Nanobody mutants against bacterial phosphopantetheine adenylyltransferase

Target, phosphopantetheine adenylyltransferase: MKVLFPGSFDPFTEGHSNIVCRALRLFDSVVVAVGENSDKDCLFPASEREEQISRRYAGEPRVSVVRYSDMTVDCCRRNGCGAIVRGVRNARDLEYEQTVAAVNHRLAPEIDTLLFPADPALRDVSSTLERERLLHAANPGR

Starting nanobody, numbered sequentially along the chain: DVQLQESGGGLVQAGGSLRLSCAASGSISSLNQIGWWRQAPGKEREFVARINNSGSIILADSVKGRFTISIDSAENTLALQMNRLKPEDTAVYYCFANKNRVYWGQGTQVTVSS

Predicted starting complex, target first:
Amino acid sequence: MKVLFPGSFDPFTEGHSNIVCRALRLFDSVVVAVGENSDKDCLFPASEREEQISRRYAGEPRVSVVRYSDMTVDCCRRNGCGAIVRGVRNARDLEYEQTVAAVNHRLAPEIDTLLFPADPALRDVSSTLERERLLHAANPGR
Amino acid sequence: DVQLQESGGGLVQAGGSLRLSCAASGSISSLNQIGWWRQAPGKEREFVARINNSGSIILADSVKGRFTISIDSAENTLALQMNRLKPEDTAVYYCFANKNRVYWGQGTQVTVSS
């Protein structure tokens, strides 16, 4: 089965790569789907986020990367994915993901959402620290 | 299922050129990605080049500036133009596609003589 891993990935972090690795243990391939709808709020355009992830997985034929701006279930169907995978870091994430999963399942009853509990060491800091690192690299000496 | 068939391999002198082709049984535009890997004798299979469905191209550093990857939509084929070939490019070249799962071709031998 092929699975979809949707997100903004601004940027793609070690926490995200952990989810991909764990999904590849259970499923045949992963489609990393970069959402375009939040581009104005992101550090990088979706095309650059897609390219960064694609370079990371150039040596892994089981991982492909796409951009999308429609509903997540439409992206799933278009890419032949049978399930959505997401990481959950805490109870607030779980409540949010359960709500989104219920909506997606109503729209596409053939598509389930699978939730991976995040590795605590990776969940809370990676995106924030990586954004700070990237901003510091663009303006060194500060 | 996607069936992939490579062609265009052969023997060429160093500095020469070859063009590999990969015919796909389904529309290439429906694939998440399509590309080329190679395996030299006694080595692990290594990435060469790929195109995703947005048209974005990635080449391995070892082939940048020498190899070009392209899709012919009318012929439904993937091509790898290989210029300024070196003995180090000697390998079996495999077409791959990602759709519902990963599919591989049988491979085509490229031999570059000094």

Every structure and every effect on binding described here was predicted by computation, not measured.

The first mutant combined two swaps in the binder, Arg50→Leu in CDR2 and Phe96→Gly in CDR3. Predicted binding was essentially unchanged. Arg50 had only grazed the target's Ser54 and Ala58, and leucine made no lasting contact. Phe96 had rested against the target's Pro61; glycine gave that up, and the binder's Trp37 also lost touch with the target's Gly59. The binder's Asn53 gained packing against the target's Val66, which may have offset these losses. The starting design was kept.

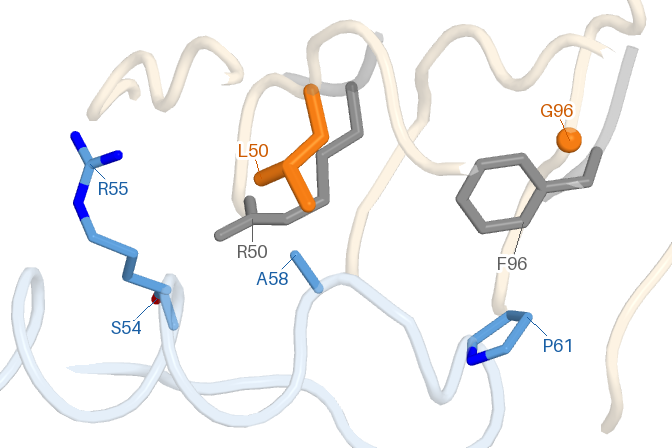
Arg50→Leu and Phe96→Gly with the target's Ser54, Arg55, Ala58 and Pro61, showing old side chains in gray, new ones in orange and target residues in blue. These views use one predicted model apiece and draw its polar contacts as dashes; the description keeps to bonds found in a majority of the models.

Next came Val102→Asp in the binder's CDR3. The modelled interface deteriorated sharply. Valine had lain against Pro61 and Arg62 in a target loop, whereas the mutant could not be placed on the target with confidence. Although aspartate might in principle pair with an arginine, this spot probably calls for nonpolar contact, and a carboxylate is costly to withdraw from water. The swap was dropped.

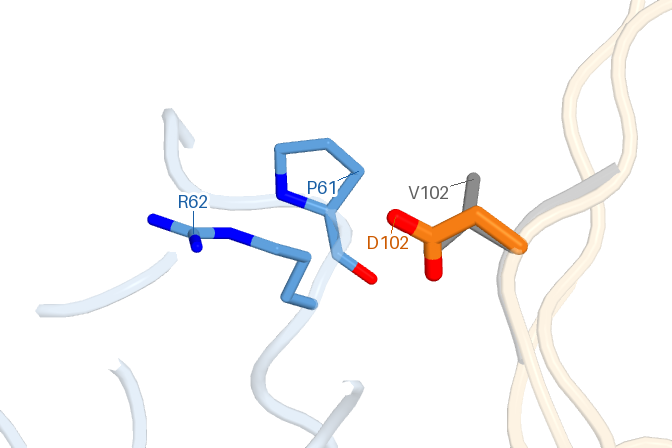
Val102→Asp, laid onto the earlier design's pose, with the target's Pro61 and Arg62.

Asn100→Phe, also in CDR3, came out about level with the starting design in the prediction. Asparagine had brushed the target's Lys2 and Ser29, and phenylalanine brushed the same residues along with Gly80. The position appeared to lie at the rim of the interface, where an aromatic ring had room but little to settle against. The starting design remained the best so far.

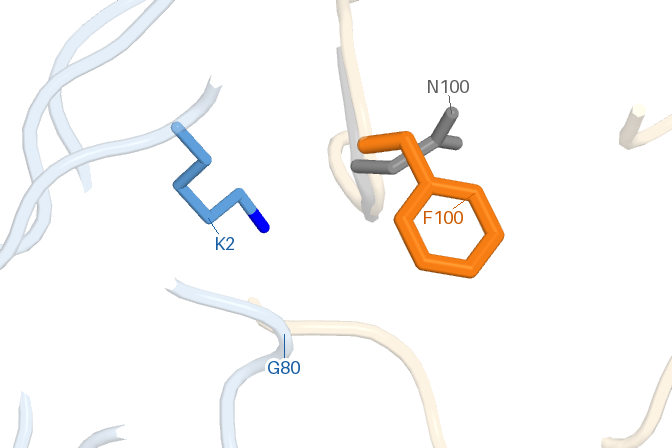
Asn100→Phe with the target's Lys2 and Gly80.

The following mutant paired Asn32→Gln in CDR1 with Arg50→Leu. It outperformed the starting design in silico. Asn32 had formed hydrogen bonds to the target's Lys2 and Asn79. Gln32 bonded instead to Ser64, on a target strand, and to Asn79, against which it also packed. Glutamine carries the same amide on a side chain one carbon longer, so the extra reach may have given a closer fit. Leu50 made only glancing contact with the target's Ala58. This comparison alone could not separate the two swaps, and both were carried forward as the best design so far.

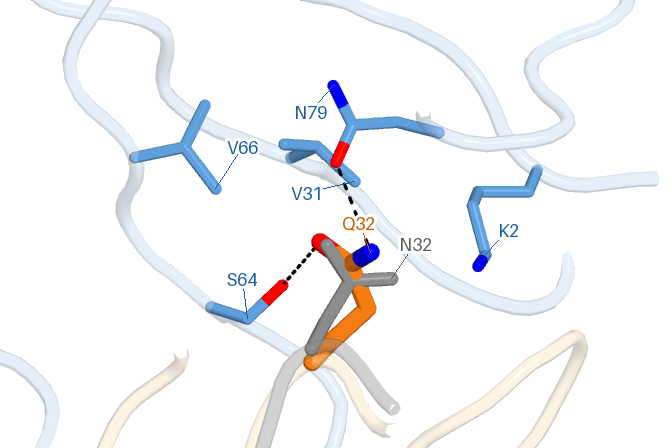
Asn32→Gln with the target's Lys2, Val31, Ser64, Val66 and Asn79.

On that background, Ile58→Val in CDR2 was combined with Asn98→His in CDR3. Predicted binding was greatly reduced. Ile58 had leaned on Ser54 and Arg55 in a target helix, and Asn98 had formed a hydrogen bond to the backbone of the target's Pro61. The mutant had no reliable placement. Valine shortens the nonpolar side chain and histidine replaces a compact amide with a ring, so either could have disturbed the fit. Neither was kept.

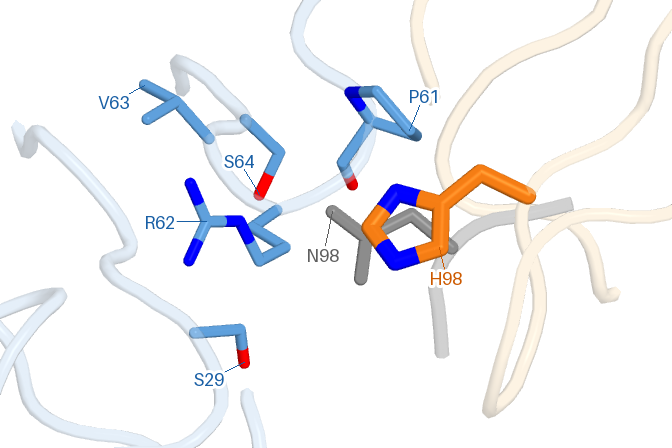
Asn98→His with the target's Ser29, Pro61, Arg62, Val63 and Ser64.

Two CDR2 swaps, Asn52→Met and Leu59→Gly, were then made together. The mutant fell far behind the best design so far in the prediction. Asn52 had been in light contact with the target's Glu50 and Ser54, and methionine packed against that serine. Position 59 only skimmed the target's Arg55, whether it held leucine or glycine. These contacts did not explain the drop, though glycine may have loosened the binder's backbone. Both swaps were set aside.

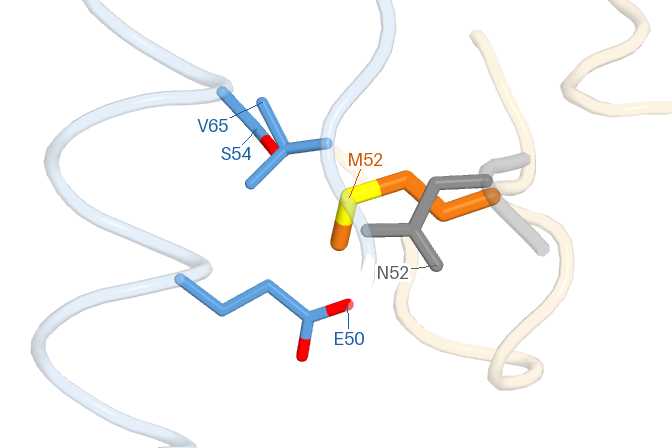
Asn52→Met with the target's Glu50, Ser54 and Val65.

With Asn98→Leu alone, the modelled interface deteriorated severely. The hydrogen bond from asparagine to the target's Pro61 backbone gave way to a complex with no dependable arrangement. Leucine is close to asparagine in size and branching but cannot donate a hydrogen bond, which suggested that filling the space was not enough here. Asn98 stayed.

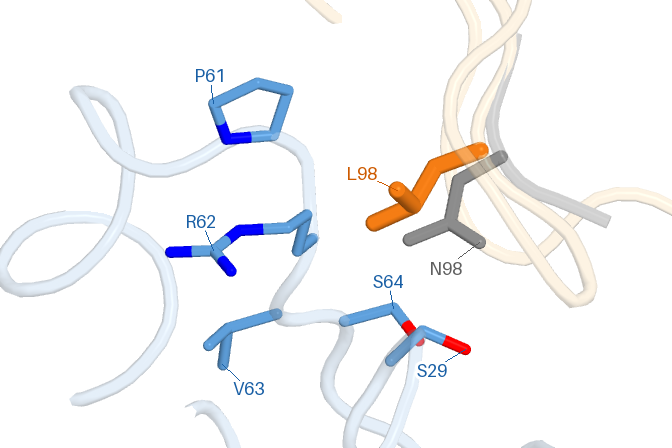
Asn98→Leu, laid onto the earlier design's pose, with the target's Ser29, Pro61, Arg62, Val63 and Ser64.

Asn52→Asp together with Ile58→Val underperformed the best design so far in silico by a wide margin. Before the swaps, Asn52 had sat loosely beside the target's Glu50 and Ser54, and Ile58 had covered Ser54 and Arg55; afterwards the binder's position was uncertain. Aspartate would bring a negative charge close to Glu50, and valine would offer the helix less surface. The blame could not be divided, and the pair was discarded.

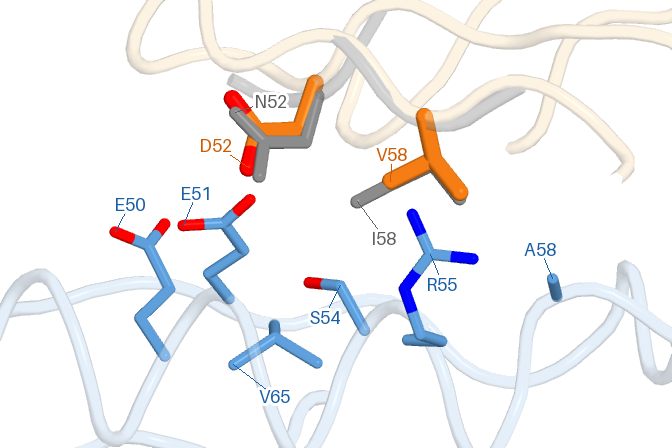
Ile58→Val and Asn52→Asp, laid onto the earlier design's pose, with the target's Glu50, Glu51, Ser54, Arg55, Ala58 and Val65.

Back in CDR3, Phe96→Asp was paired with Asn100→Leu. Predicted binding fell steeply. Phe96 had rested on the target's Pro61, while Asn100 had only skirted Lys2, Asp28 and Ser29, and the mutant yielded no trustworthy docking. Earlier mutants had tolerated glycine at 96 and phenylalanine at 100. A charge beside the proline ring was therefore a likelier cause than simple loss of the phenylalanine, although neither swap was isolated. Neither was carried forward.

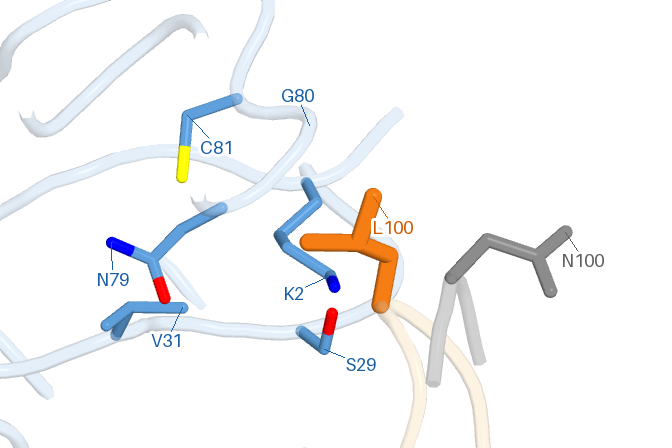
Asn100→Leu, laid onto the earlier design's pose, with the target's Lys2, Ser29, Val31, Asn79, Gly80 and Cys81.

The single swap Ile58→Leu came out far behind in the prediction. Isoleucine had fitted against the target's Ser54 and Arg55, but with leucine no convincing complex emerged. The two residues have the same size and similar hydrophobicity, differing in where the side chain branches. Shape thus seemed to matter against this helix, in keeping with the poor showing of both mutants that carried valine here. Ile58 was retained.

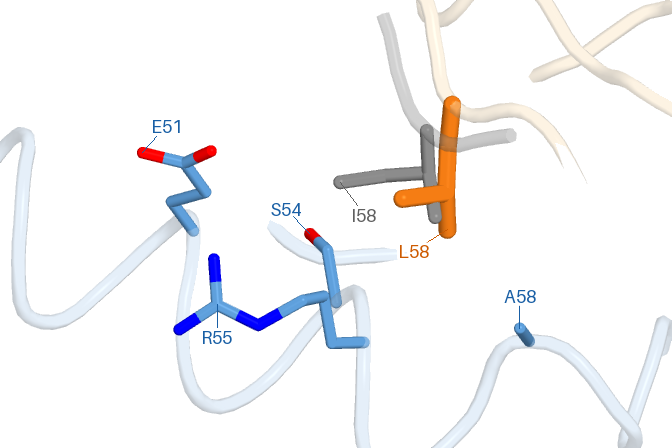
Ile58→Leu with the target's Glu51, Ser54, Arg55 and Ala58.

Asn98→Asp came next, and it heavily underperformed the best design so far in silico. Where asparagine had bonded to the backbone of the target's Pro61, the aspartate mutant could not be positioned reliably. A proline backbone offers only its carbonyl oxygen, an acceptor, and aspartate keeps the shape of asparagine while losing its donor group. Together with the leucine and histidine mutants, this pointed to a need for a compact, precisely placed donor. The swap was not kept.

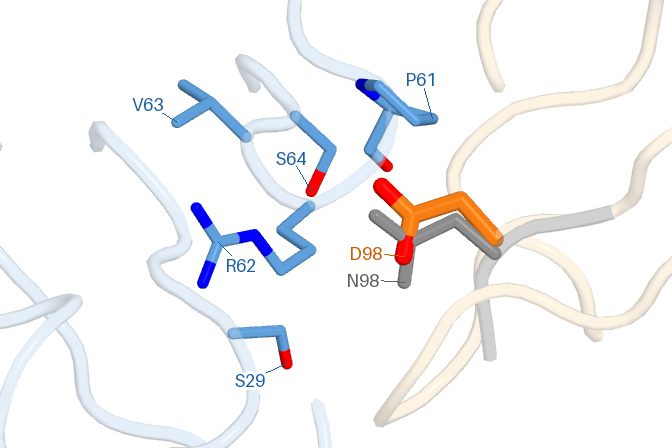
Asn98→Asp, laid onto the earlier design's pose, with the target's Ser29, Pro61, Arg62, Val63 and Ser64.

Another CDR2 mutant carried Asn52→Tyr and Ser54→Lys. The modelled interface deteriorated drastically. The binder's Ser54 had been hydrogen-bonded to the target's Glu50, with Asn52 lightly touching Glu50 and the target's own Ser54, and the mutant had no well-defined binding position. Lysine might have paired with Glu50, but the target's Arg67 was also nearby, and tyrosine may have been too bulky. The cause remained unresolved, and both swaps were dropped.

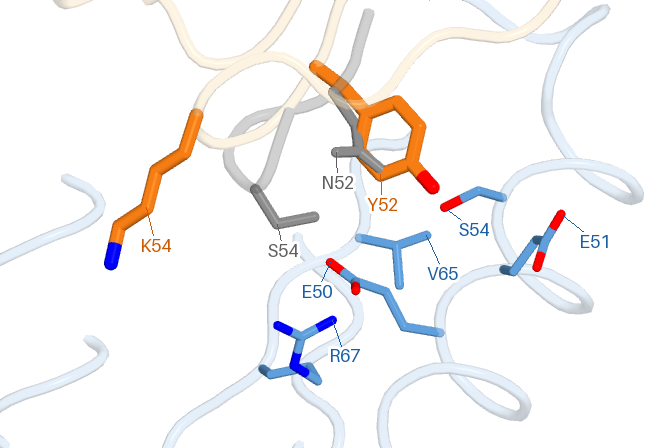
Asn52→Tyr and Ser54→Lys with the target's Glu50, Glu51, Ser54, Val65 and Arg67.

For Val102→Ala, predicted binding was strongly reduced. Valine's contact with the target's Pro61 and Arg62 was replaced by an uncertain placement of the whole binder. Alanine adds no charge and merely removes two methyl groups. Read alongside the aspartate mutant, this suggested that the target loop needed the nonpolar bulk of valine itself. Val102 stayed in place.

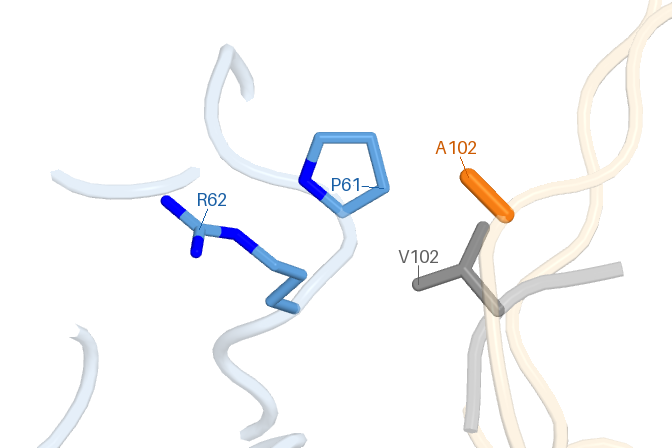
Val102→Ala with the target's Pro61 and Arg62.

Leu50→Arg restored the original CDR2 residue. The modelled interface improved. Leucine had hardly reached the target's Ala58, whereas the longer, polar arginine formed a hydrogen bond to the target's Ser54. There were losses too: the binder's Gln32 stopped packing against the target's Asn79, its Gln33 stopped packing against Ser64, and its Ser54 lost the hydrogen bond to Glu50. The mutant became the best design so far. Since it differed from the start only by Asn32→Gln, it also showed that the earlier predicted gain belonged to glutamine, with leucine holding the design back.

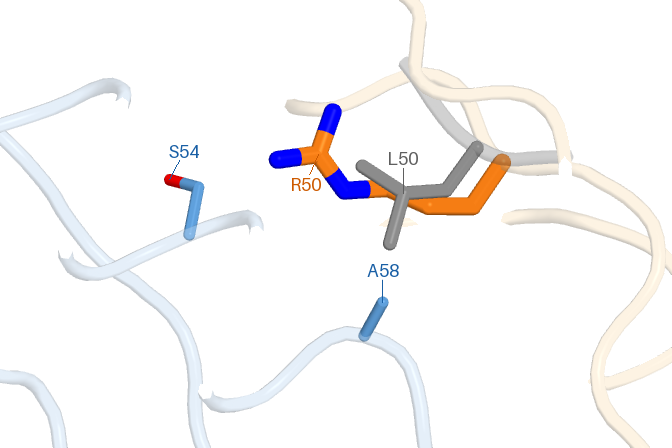
Leu50→Arg with the target's Ser54 and Ala58.

Ser54→Gln was then made in CDR2 of this design, and it came out ahead in the prediction. The binder's serine no longer had a stable partner. Glutamine reached a target strand, lying against Val66 and forming a hydrogen bond to the backbone of Arg67. Elsewhere, the binder's Arg50 gained a salt bridge with the target's Glu50, Asn52 bonded to the backbone of Val65, and Gln33 regained its packing against Ser64. A longer neutral side chain plausibly anchored the loop and brought its neighbours into register. This became the best design so far.

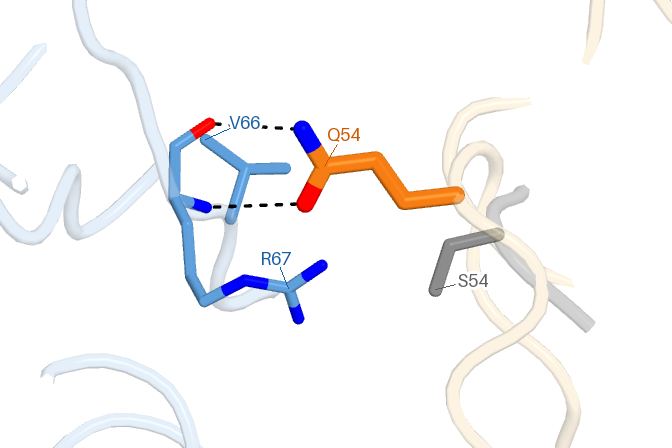
Ser54→Gln with the target's Val66 and Arg67.

Gln54→Glu underperformed that design in silico. Glutamine's contacts with the target's Val66 and Arg67 backbone were lost, and glutamate sat close to the like-charged Glu50 of the target. The binder's Arg50 lost its salt bridge to Glu50, Ser56 lost its hydrogen bond to the same residue, and Gln33 no longer packed against the target's Ser64. With the shape nearly unchanged, charge repulsion and loss of the amide donor were the likely causes. Gln54 was kept.

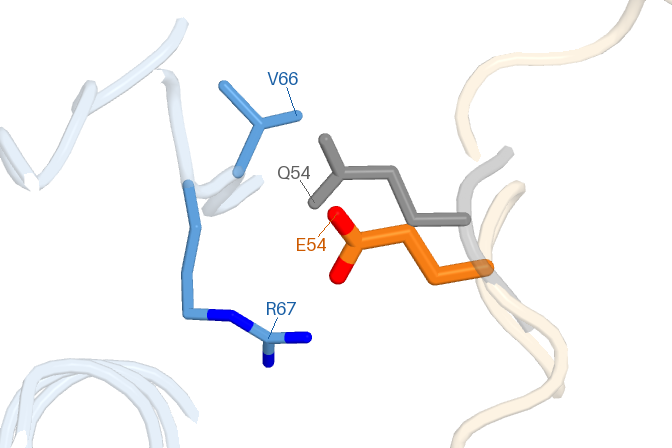
Gln54→Glu with the target's Val66 and Arg67.

The best design overall carried Asn32→Gln and Ser54→Gln. It came out far ahead of the start in the prediction, with a confidently modelled interface.

Final nanobody: DVQLQESGGGLVQAGGSLRLSCAASGSISSLQQIGWWRQAPGKEREFVARINNQGSIILADSVKGRFTISIDSAENTLALQMNRLKPEDTAVYYCFANKNRVYWGQGTQVTVSS

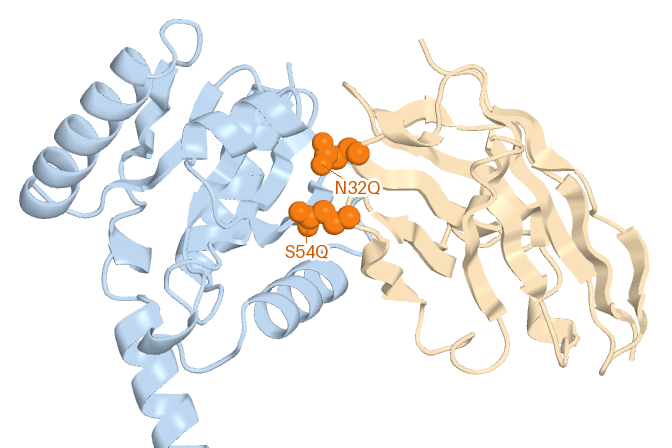
The whole final complex, with the target in pale blue, the binder in pale orange and the side chains that differ from the start as orange spheres.

Taken together, the predictions favored a binder that enclosed the target's Pro61 loop with nonpolar side chains and a well-placed hydrogen bond donor. The binder's Trp37, Phe96, Val102 and Trp104 surrounded the proline, while Gln33 and Asn98 bonded to its backbone. Val102 and Asn98 tolerated none of the replacements tried, whereas Phe96 appeared more dispensable and position 100 contributed little. Along the target helix, the predictions favored isoleucine at binder position 58, against Ser54 and Arg55, and arginine at 50, paired with Glu50 and Ser54.

At the target's strands they favored long, neutral amides. In the final model, the binder's Gln32 bonded to Lys2 and Asn79 and lay against Val31 and Ser64, while Gln54 met Val66 and the Arg67 backbone, supported by Asn52 at the Val65 backbone. The predictions argued against negative charge near the target's Glu50 or Pro61, against losing the donor at binder position 98, and against trimming Val102 or reshaping Ile58, even with swaps that looked conservative.